# Fitting a minibinder to a lasso peptide biosynthesis B2 protein

How does a small helical protein grip a surface that mixes greasy side chains, flexible arginines and glycine-rich loops? The first call for close packing, the second bring positive charge, and the last offer little but backbone. Such is this site on the lasso peptide biosynthesis B2 protein from Deinococcus, approached here with a 79-residue minibinder. Every structure and shift in binding below comes from computation, not measurement.

Target (possibly one domain of the protein): LRRRARWLPRLLPDALAALLAVRAGGDPRRPLARWTPAASAPVRLPLDTLEDVVGAAAWLTRLLYPRSWRGACVPRAYATYRALRRRGHPVFFISGVARGGGGVHGHAWVEDDRGGFDAFGEPLNRLRFQEVFRFPAGPEPWASAPPAPAPARPPA

Starting binder: MERSESYSERYERRLESLEEIAAMKDDEEAIRELKESLYAVFGPENKRNDAFSLLIALIDNGEGISLEKFVRVLKDVLR

A model of the two together, with the target as the first chain:
């Protein structure tokens, strides 16, 4: 928790950019494309770093957008997408729908190259929702690049 | 007279509408009807739902999603 708090100031720009994108509305591909760096060698972040970034992004967006609890998934996914892409970690922004509660529910989340990894800690939601949209639309950058076999041994 | 208890009836009619949309051959008409059905299914109370707004923006642009995939997904979800 303390480690996650050190990420809060670093991710504030990402959370603000996400909220601005949500409030602006319009085609979500425009901000997502803006936040996606030009093709470069991907960086595979360690899992504990991913969890800290995701947790901090979730906290910031919840704090800045608390009124819309059920809608908080989009600004949270935007902030996480931006934060990870800026740090070289390739991810997809995904939006999908599911049946539930007598209606249709939408959800947005982020996935990385590990497929089943749910950076938001909601793997059942990923299994429940059927994908409608993902960004980028093309093949995954890590799918055509050499896999990232190197486990972490970061030089701290 | 008897209007307030028809929320579930209204919802079921909208589900039938989505099934009709899935059977349409004209993609432009299907897009238009799909957008109308999303407004009906999510309702005005969901206008502040950011995931709903995202879906509407994607449909409005047409280029962001495969209409065929979206209609298939809605059929599977609502079946």
């Amino acid at each position: 928790l303390r480690r996650r708090a050190r990420w809060l100031p670093r991710l504030l720009p990402d959370a603000l950019a996400a909220l601005l994108a949500v409030r602006a509305g319009g085609d979500p591909r425009r901000p997502l494309a803006r936040w996606t760096p030009a093709a470069s060698a991907p960086v595979r972040l360690p899992l504990d770093t991913l969890e800290d970034v995701v947790g901090a992004a979730a906290w910031l967006t919840r704090l800045l957008y608390p009124r819309s609890w059920r809608g908080a998934c989009v600004p949270r996914a935007y902030a996480t997408y931006r934060a990870l892409r800026r740090r070289g970690h390739p991810v997809f922004f995904i939006s999908g729908v599911a049946r539930g509660g007598g209606g249709v529910h939408g959800h947005a989340w982020v996935e990385d190259d590990r497929g089943g990894f749910d950076a938001f800690g909601e793997p059942l939601n990923r299994l429940r929702f059927q994908e409608v949209f993902r960004f980028p639309a093309g093949p995954e950058p890590w799918a055509s690049a050499p896999p990232a076999p190197a486990p972490a041994r970061p030089p701290a | 007279m008897e209007r307030s208890e028809s929320y579930s009836e209204r919802y079921e009619r909208r589900l039938e509408s989505l099934e009709e949309i899935a059977a349409m051959k004209d993609d432009e008409e299907a897009i238009r009807e799909l957008k109308e059905s999303l407004y009906a299914v999510f309702g005005p109370e969901n206008k502040r739902n950011d995931a709903f707004s995202l879906l509407i923006a994607l449909i409005d642009n047409g280029e962001g999603i495969s209409l065929e995939k979206f209609v298939r997904v809605l059929k599977d979800v609502l079946r």

Each round makes changes to the template, meaning the best binder so far, and is judged against it.

## Helix 4 and its flanks

Problem: In round 1, are D50S and A57N, both in helix 4, a gain, a loss or neutral for binding?

Solution: A large predicted gain. The binder's Asp50 hydrogen-bonds to the target's Tyr65; serine bonds instead to the backbone of Gly71 and still rests against Val74. Asn57 lies against the target's Gly26, which alanine only grazes. Small polar groups plausibly suit these exposed backbones, though the credit is shared. This becomes the template.

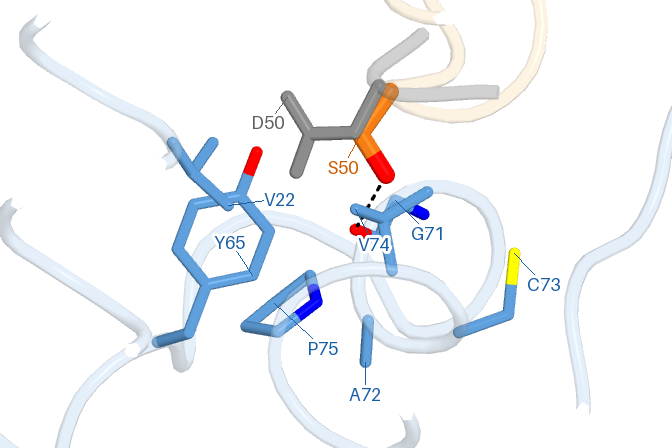
D50S near the target's Tyr65, Gly71 and Val74, with the old side chain gray, the new one orange and target residues blue. Each close-up shows one of several predicted models, with close polar atoms joined by dashes; some don't hold up in repeat predictions, and the text doesn't count them.

Problem: How do round 2's L58F (helix 4) and G64W (helix 5) affect binding?

Solution: Negatively, by a wide predicted margin. Leu58 nestles against the target's Pro28 and Phe133, while Gly64 skims Arg29. With two aromatic rings added, no reliable binding pose emerges, perhaps for lack of room.

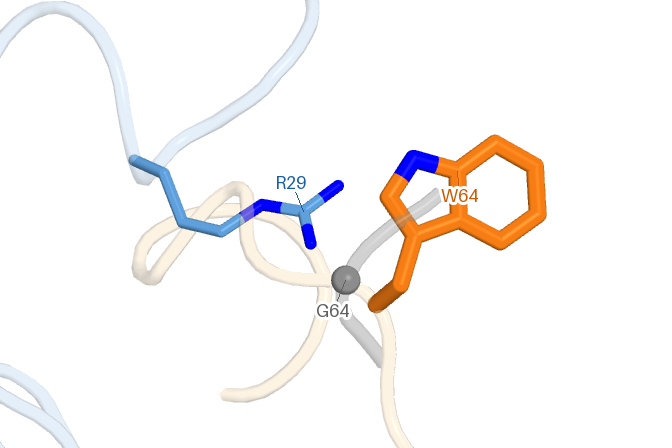
G64W overlaid on the template's pose, beside the target's Arg29.

Problem: With round 3's Y11R (helix 1), N49T (a loop) and L54H (helix 4), would the binder hold on more firmly?

Solution: Yes, the prediction is firmer. His54 keeps leucine's contacts with the target's Pro28, Val74 and Phe93, reaches Phe133 and hydrogen-bonds to Ser95. Its ring apparently suits a greasy pocket containing one hydroxyl. Thr49 settles against the target's Arg70, which asparagine only brushes. Arg11 replaces tyrosine's packing on the target's Arg99 with a like charge, so it may be a passenger. All three enter the template.

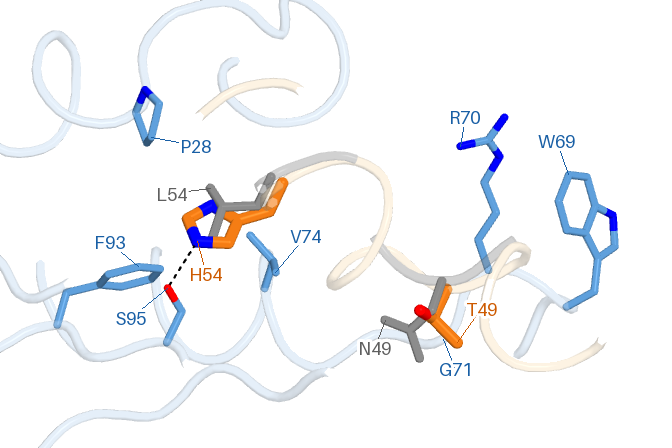
L54H and N49T among the target's Pro28, Arg70, Val74, Phe93 and Ser95.

## Around the target's Arg70 loop

Problem: Is binding enhanced in round 4 by R48K (helix 3), N61A (helix 4) and K69F (helix 5)?

Solution: No, it is predicted to be greatly diminished. Phe69 cannot keep lysine's salt bridge to the target's Glu131, a likely cost. Lys48 loses arginine's backbone hydrogen bond to the target's Arg70, while Ala61 still touches Asp27. The template stays.

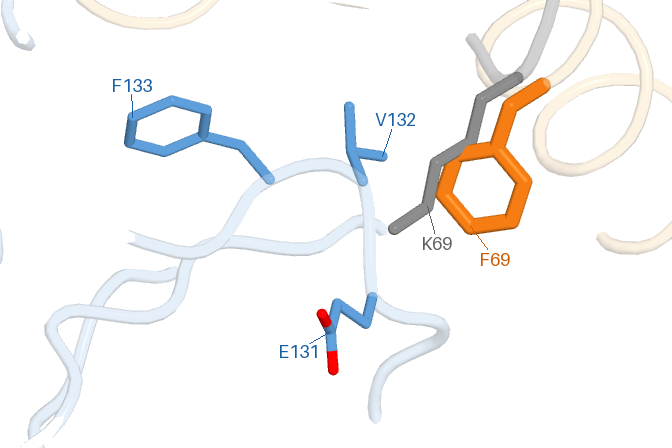
K69F beside the target's Glu131, Val132 and Phe133.

Problem: Would round 5's E12A (helix 1) and R48K be expected to raise or lower binding?

Solution: Lower it, most likely. Neither glutamate nor alanine at position 12 has a lasting target contact. Lys48 again gives up the backbone bond, and Asn57 leaves the target's Gly26. These contacts do not settle which change is responsible.

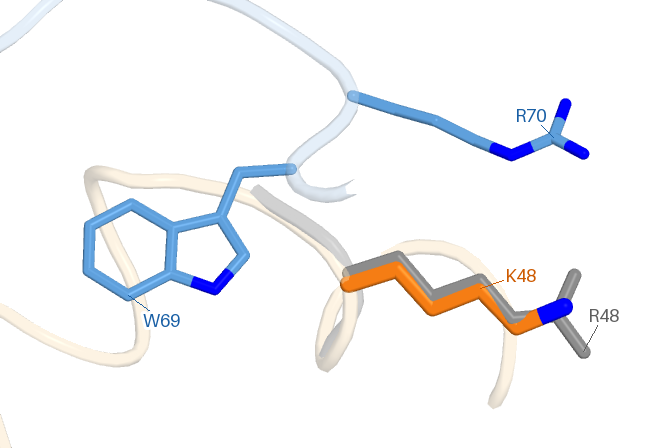
R48K near the target's Trp69 and Arg70.

Problem: What impact do round 6's S17R (helix 1) and R48K have on binding strength?

Solution: Predicted strength is about the same, so the template stands. Position 17 stays clear of the target with either residue. Lys48 only grazes the target's Trp69 and Arg70, which suggests that the backbone bond is dispensable and that lysine alone does not explain the previous round.

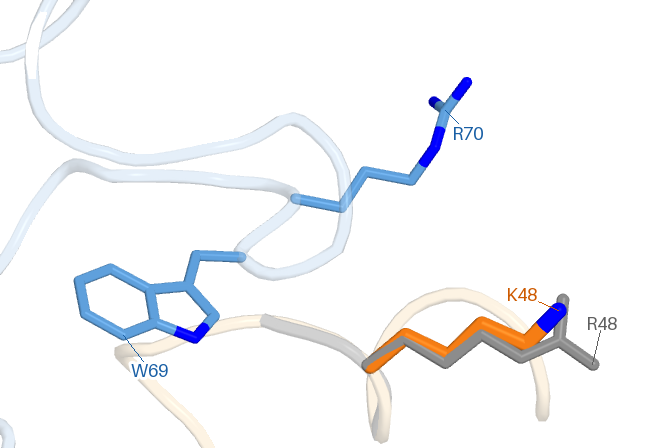
R48K with the target's Trp69 and Arg70.

Problem: Do round 7's V41Q (helix 2) and T49S count as gain, loss or neutral?

Solution: A large loss, as modelled. Gln41 retains valine's backbone bond and packing with the target's Val104, but puts a polar group beside a greasy one. Ser49 lacks threonine's methyl group and no longer leans on the target's Arg70. Either could matter.

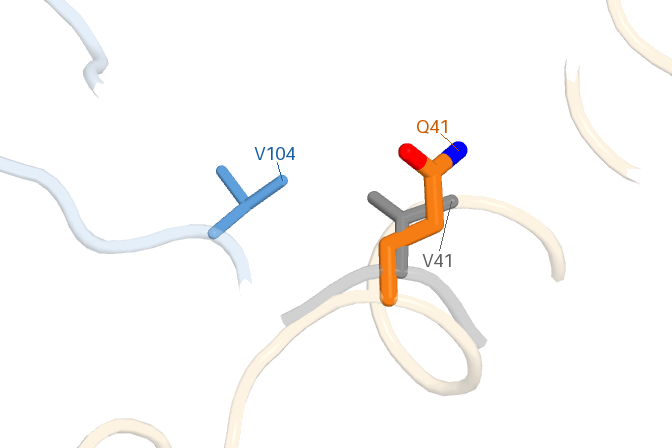
V41Q beside the target's Val104.

Problem: What is the effect of round 8's T49V, N61L and D76H (helix 5)?

Solution: Strongly negative in the prediction, with no dependable pose. In the template, Thr49 meets the target's Arg70, Asn61 meets Asp27 and Asp76 skims Gln130. Valine and leucine remove polar groups beside charged residues, which may be unfavorable, but there are no new contacts to judge by.

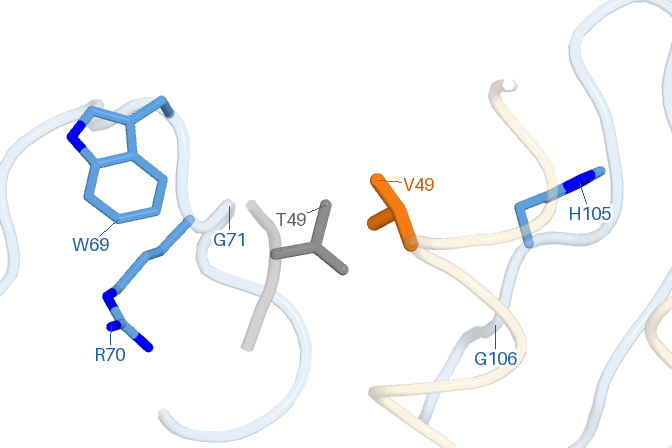
T49V overlaid on the template's pose, near the target's Trp69, Arg70 and Gly71.

Problem: Would round 9's R48G, T49E and N57P give a firmer hold?

Solution: No, a far weaker one is predicted. Gly48 loses touch with the target, and Glu49 trades packing on the target's Arg70 for a hydrogen bond to Tyr65. Pro57 moves from the target's Gly25 and Gly26 to Gly26 and Asp27. The pose shifts, and Val41 releases the target's Val104. Glycine and proline may both unsettle their helices.

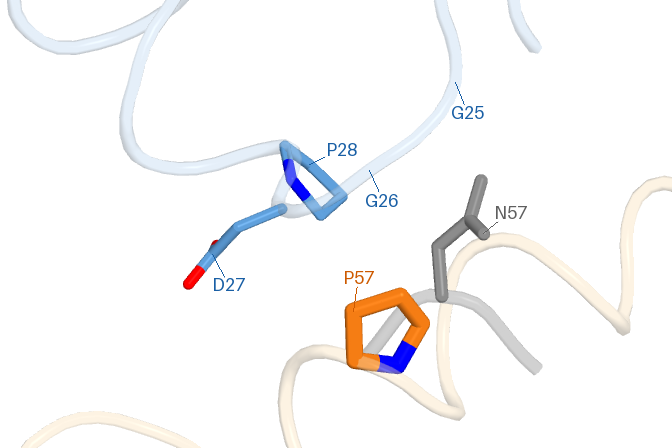
N57P beside the target's Gly25, Gly26, Asp27 and Pro28.

Problem: Do round 10's R48Y and H54Y enhance binding?

Solution: No, computed binding falls sharply, and the binder finds no convincing placement. Tyrosine is longer than histidine and may overfill the pocket around the target's Ser95. The other new ring, replacing Arg48 beside the target's Arg70, could equally be responsible.

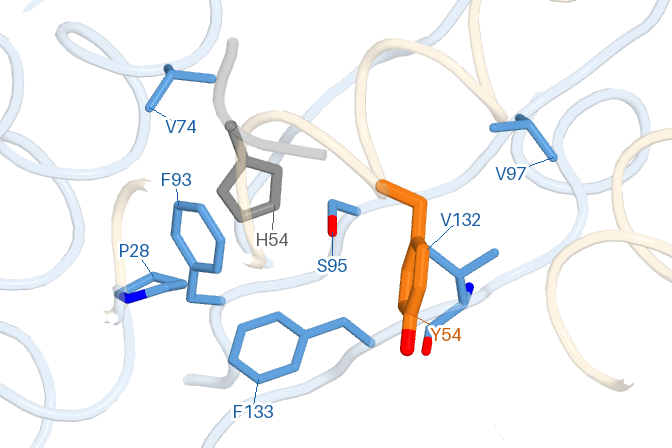
H54Y overlaid on the template's pose, among the target's Pro28, Phe93, Ser95 and Phe133.

Problem: Should round 11's Y7N and R14H (both helix 1), with R48K, raise or lower binding?

Solution: Neither; expected binding hardly moves, and the template is kept. Tyr7 only brushes the target's Arg99, Arg14 has no regular partner, and none of the three new residues makes a lasting contact. These helix 1 positions seem to contribute little.

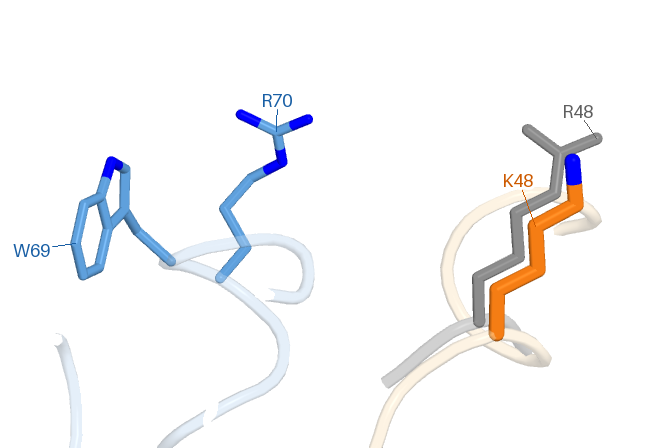
R48K alongside the target's Trp69 and Arg70.

Problem: How do round 12's R48F and S66T (helix 5) bear on binding strength?

Solution: Predicted strength drops steeply, leaving no trustworthy pose. Ser66 only skims the target's Arg29, and threonine adds just a methyl group. As in round 10, a ring replaces Arg48 near the target's Arg70, hinting that this spot prefers a flexible, charged side chain.

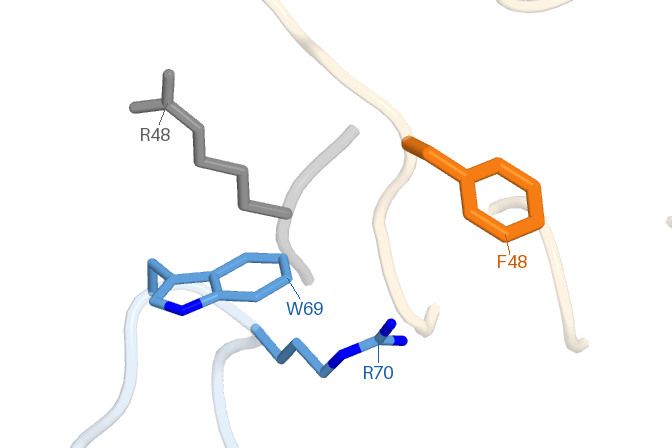
R48F overlaid on the template's pose, near the target's Trp69 and Arg70.

## Beside the target's Gly25 to Arg29 stretch

Problem: Are round 13's Y7W and N61Y a gain, a loss or neutral?

Solution: A predicted loss. Trp7 presses on the target's Arg99, which tyrosine only brushes, and Tyr61 adds Gly26 to asparagine's contact with Asp27. Meanwhile Asn57 leaves the target's Gly25. The largely expanded contacts do not explain the decline.

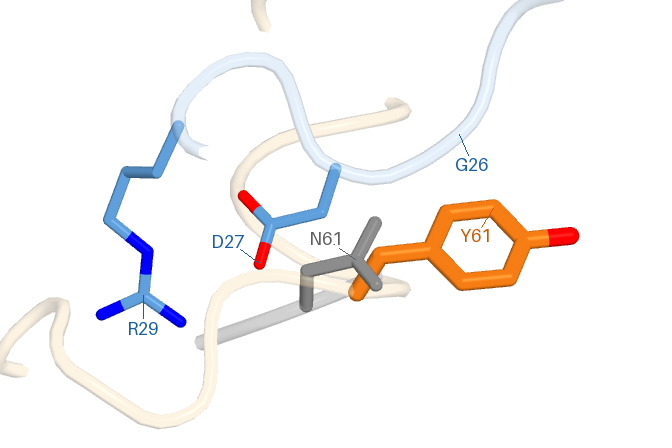
N61Y near the target's Gly26, Asp27 and Arg29.

Problem: What effect do round 14's N46G (helix 3), R48K and H54F have?

Solution: A negative one, by prediction. Phe54 keeps histidine's packing and adds the target's Tyr78, but cannot hydrogen-bond to Ser95. Gly46 forfeits asparagine's bond to the target's Val104 backbone, Lys48 only grazes Arg70, and Asn57 leaves both glycines. Extra greasy contact apparently does not repay these losses.

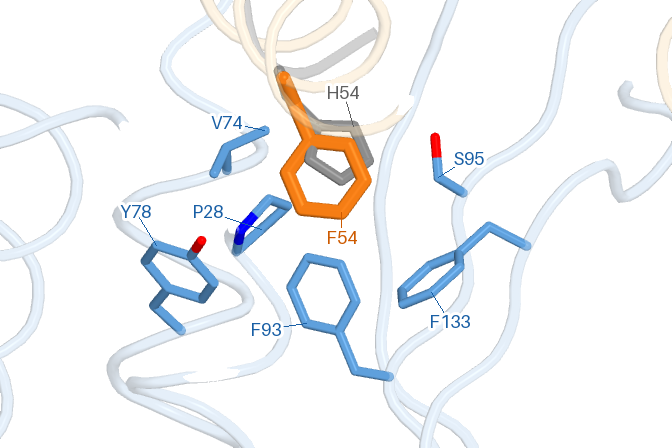
H54F among the target's Pro28, Tyr78, Phe93, Ser95 and Phe133.

Problem: Would the binder grip more firmly with round 15's N57F and R79V (the terminal residue)?

Solution: No, much less firmly in the model. Phe57 covers the target's Gly25 and Gly26 as asparagine does. Val79 gains a backbone hydrogen bond to the target's Arg99, which arginine only skims. The contacts offer no explanation, though a greasy ring may be a poor partner for polar backbone.

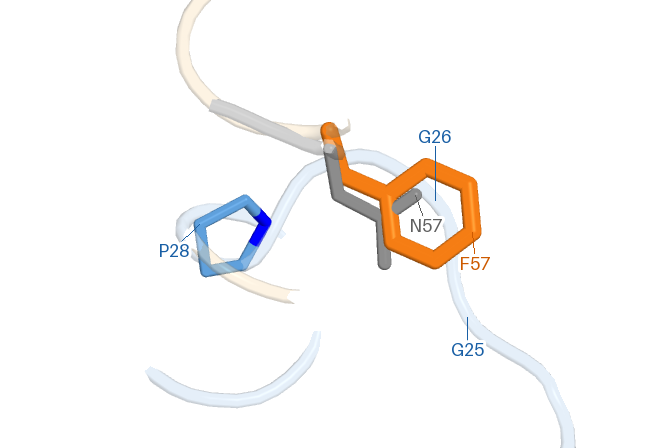
N57F against the target's Gly25, Gly26 and Pro28.

## The target's strands

Problem: Is binding enhanced by round 16's Y7F, F42D (a loop) and A51V (helix 4)?

Solution: No, it is heavily diminished in the prediction, with no credible pose. Phe42 spans the target's Val97, Val104, His105 and Gly106, where aspartate would put a charge against a largely nonpolar patch. Ala51 sits against the target's Gly106, where valine may not fit. Position 7 is peripheral and seems less suspect.

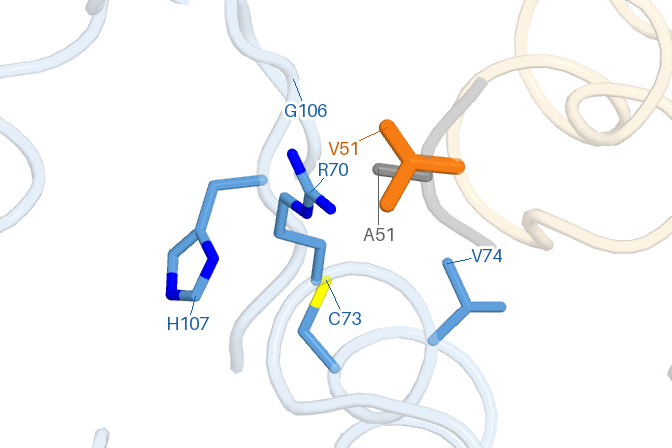
A51V near the target's Val74, Gly106 and His107.

Problem: Are round 17's N46G, T49S and V73I (helix 5) likely to raise or lower binding?

Solution: They are expected to lower it. Gly46 loses asparagine's hold on the target's Val104 and His105, and Ser49 only grazes Arg70. Ile73 keeps valine's contacts with the target's Gln130 and Val132, but nearby Lys69 loses its salt bridge to Glu131, possibly displaced by the added bulk.

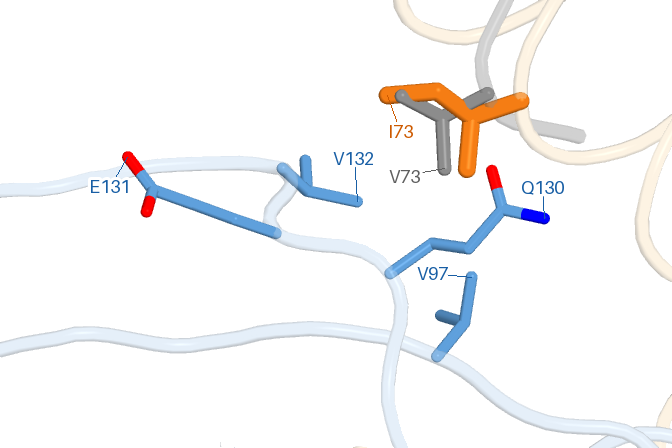
V73I beside the target's Gln130, Glu131 and Val132.

Problem: What do round 18's F42I, L55A (helix 4) and V73F do to binding strength?

Solution: Computed strength decreases greatly, and no pose is reliable. Isoleucine lacks Phe42's broad face for the target's Val104 strand, and phenylalanine may crowd Val73's place against the target's Val132. Leu55 only skims the target, but alanine could loosen the binder's own packing.

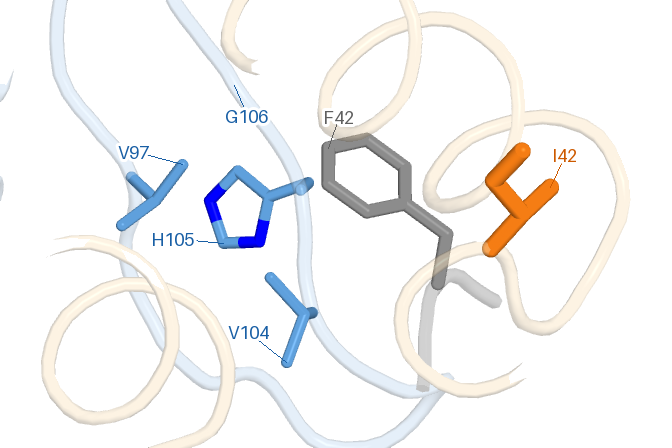
F42I overlaid on the template's pose, near the target's Val97, Val104, His105 and Gly106.

## What the target wants

The best design overall is the round 3 template, carrying Y11R, N49T, D50S, L54H and A57N. Its interface is modelled with confidence, and its predicted binding is far better than that of the start.

Final binder: MERSESYSERRERRLESLEEIAAMKDDEEAIRELKESLYAVFGPENKRTSAFSHLINLIDNGEGISLEKFVRVLKDVLR

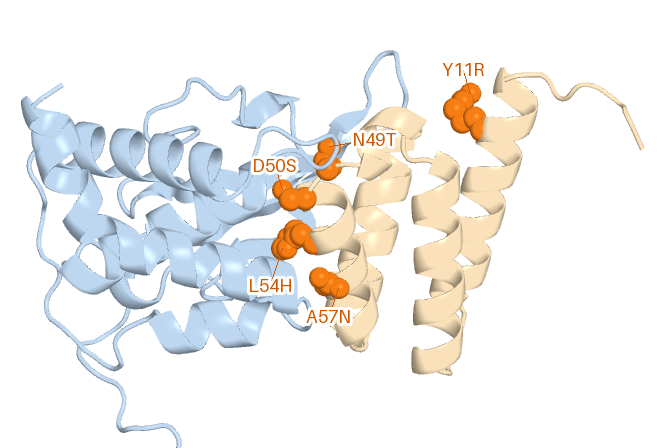
The final complex, with the target pale blue, the binder pale orange and the side chains that differ from the start as orange spheres.

Because changes always come in groups, preferences at single positions are inferences. The predictions favor compact polar residues along the target's loops: Thr49 at Arg70, Ser50 at the Gly71 backbone and Asn57 at Gly25 and Gly26. They favor His54, which both packs and hydrogen-bonds in the Ser95 pocket, with Leu58 alongside on the target's Pro28 and Phe133.

On the target's Val104 strand, the favored binder keeps Val41, aromatic Phe42, hydrogen-bonding Asn46 and small Ala51. Helix 5 supplies nonpolar Phe70, Val73 and Val77 for the target's Val132 and Val97, plus positive Lys69 for Glu131.

The predictions discourage new aromatic rings at binder positions 48, 57, 58, 61, 69 and 73, rings larger than histidine at 54, glycine or proline in the contacting helices, and giving up hydrogen bonds merely for more contact.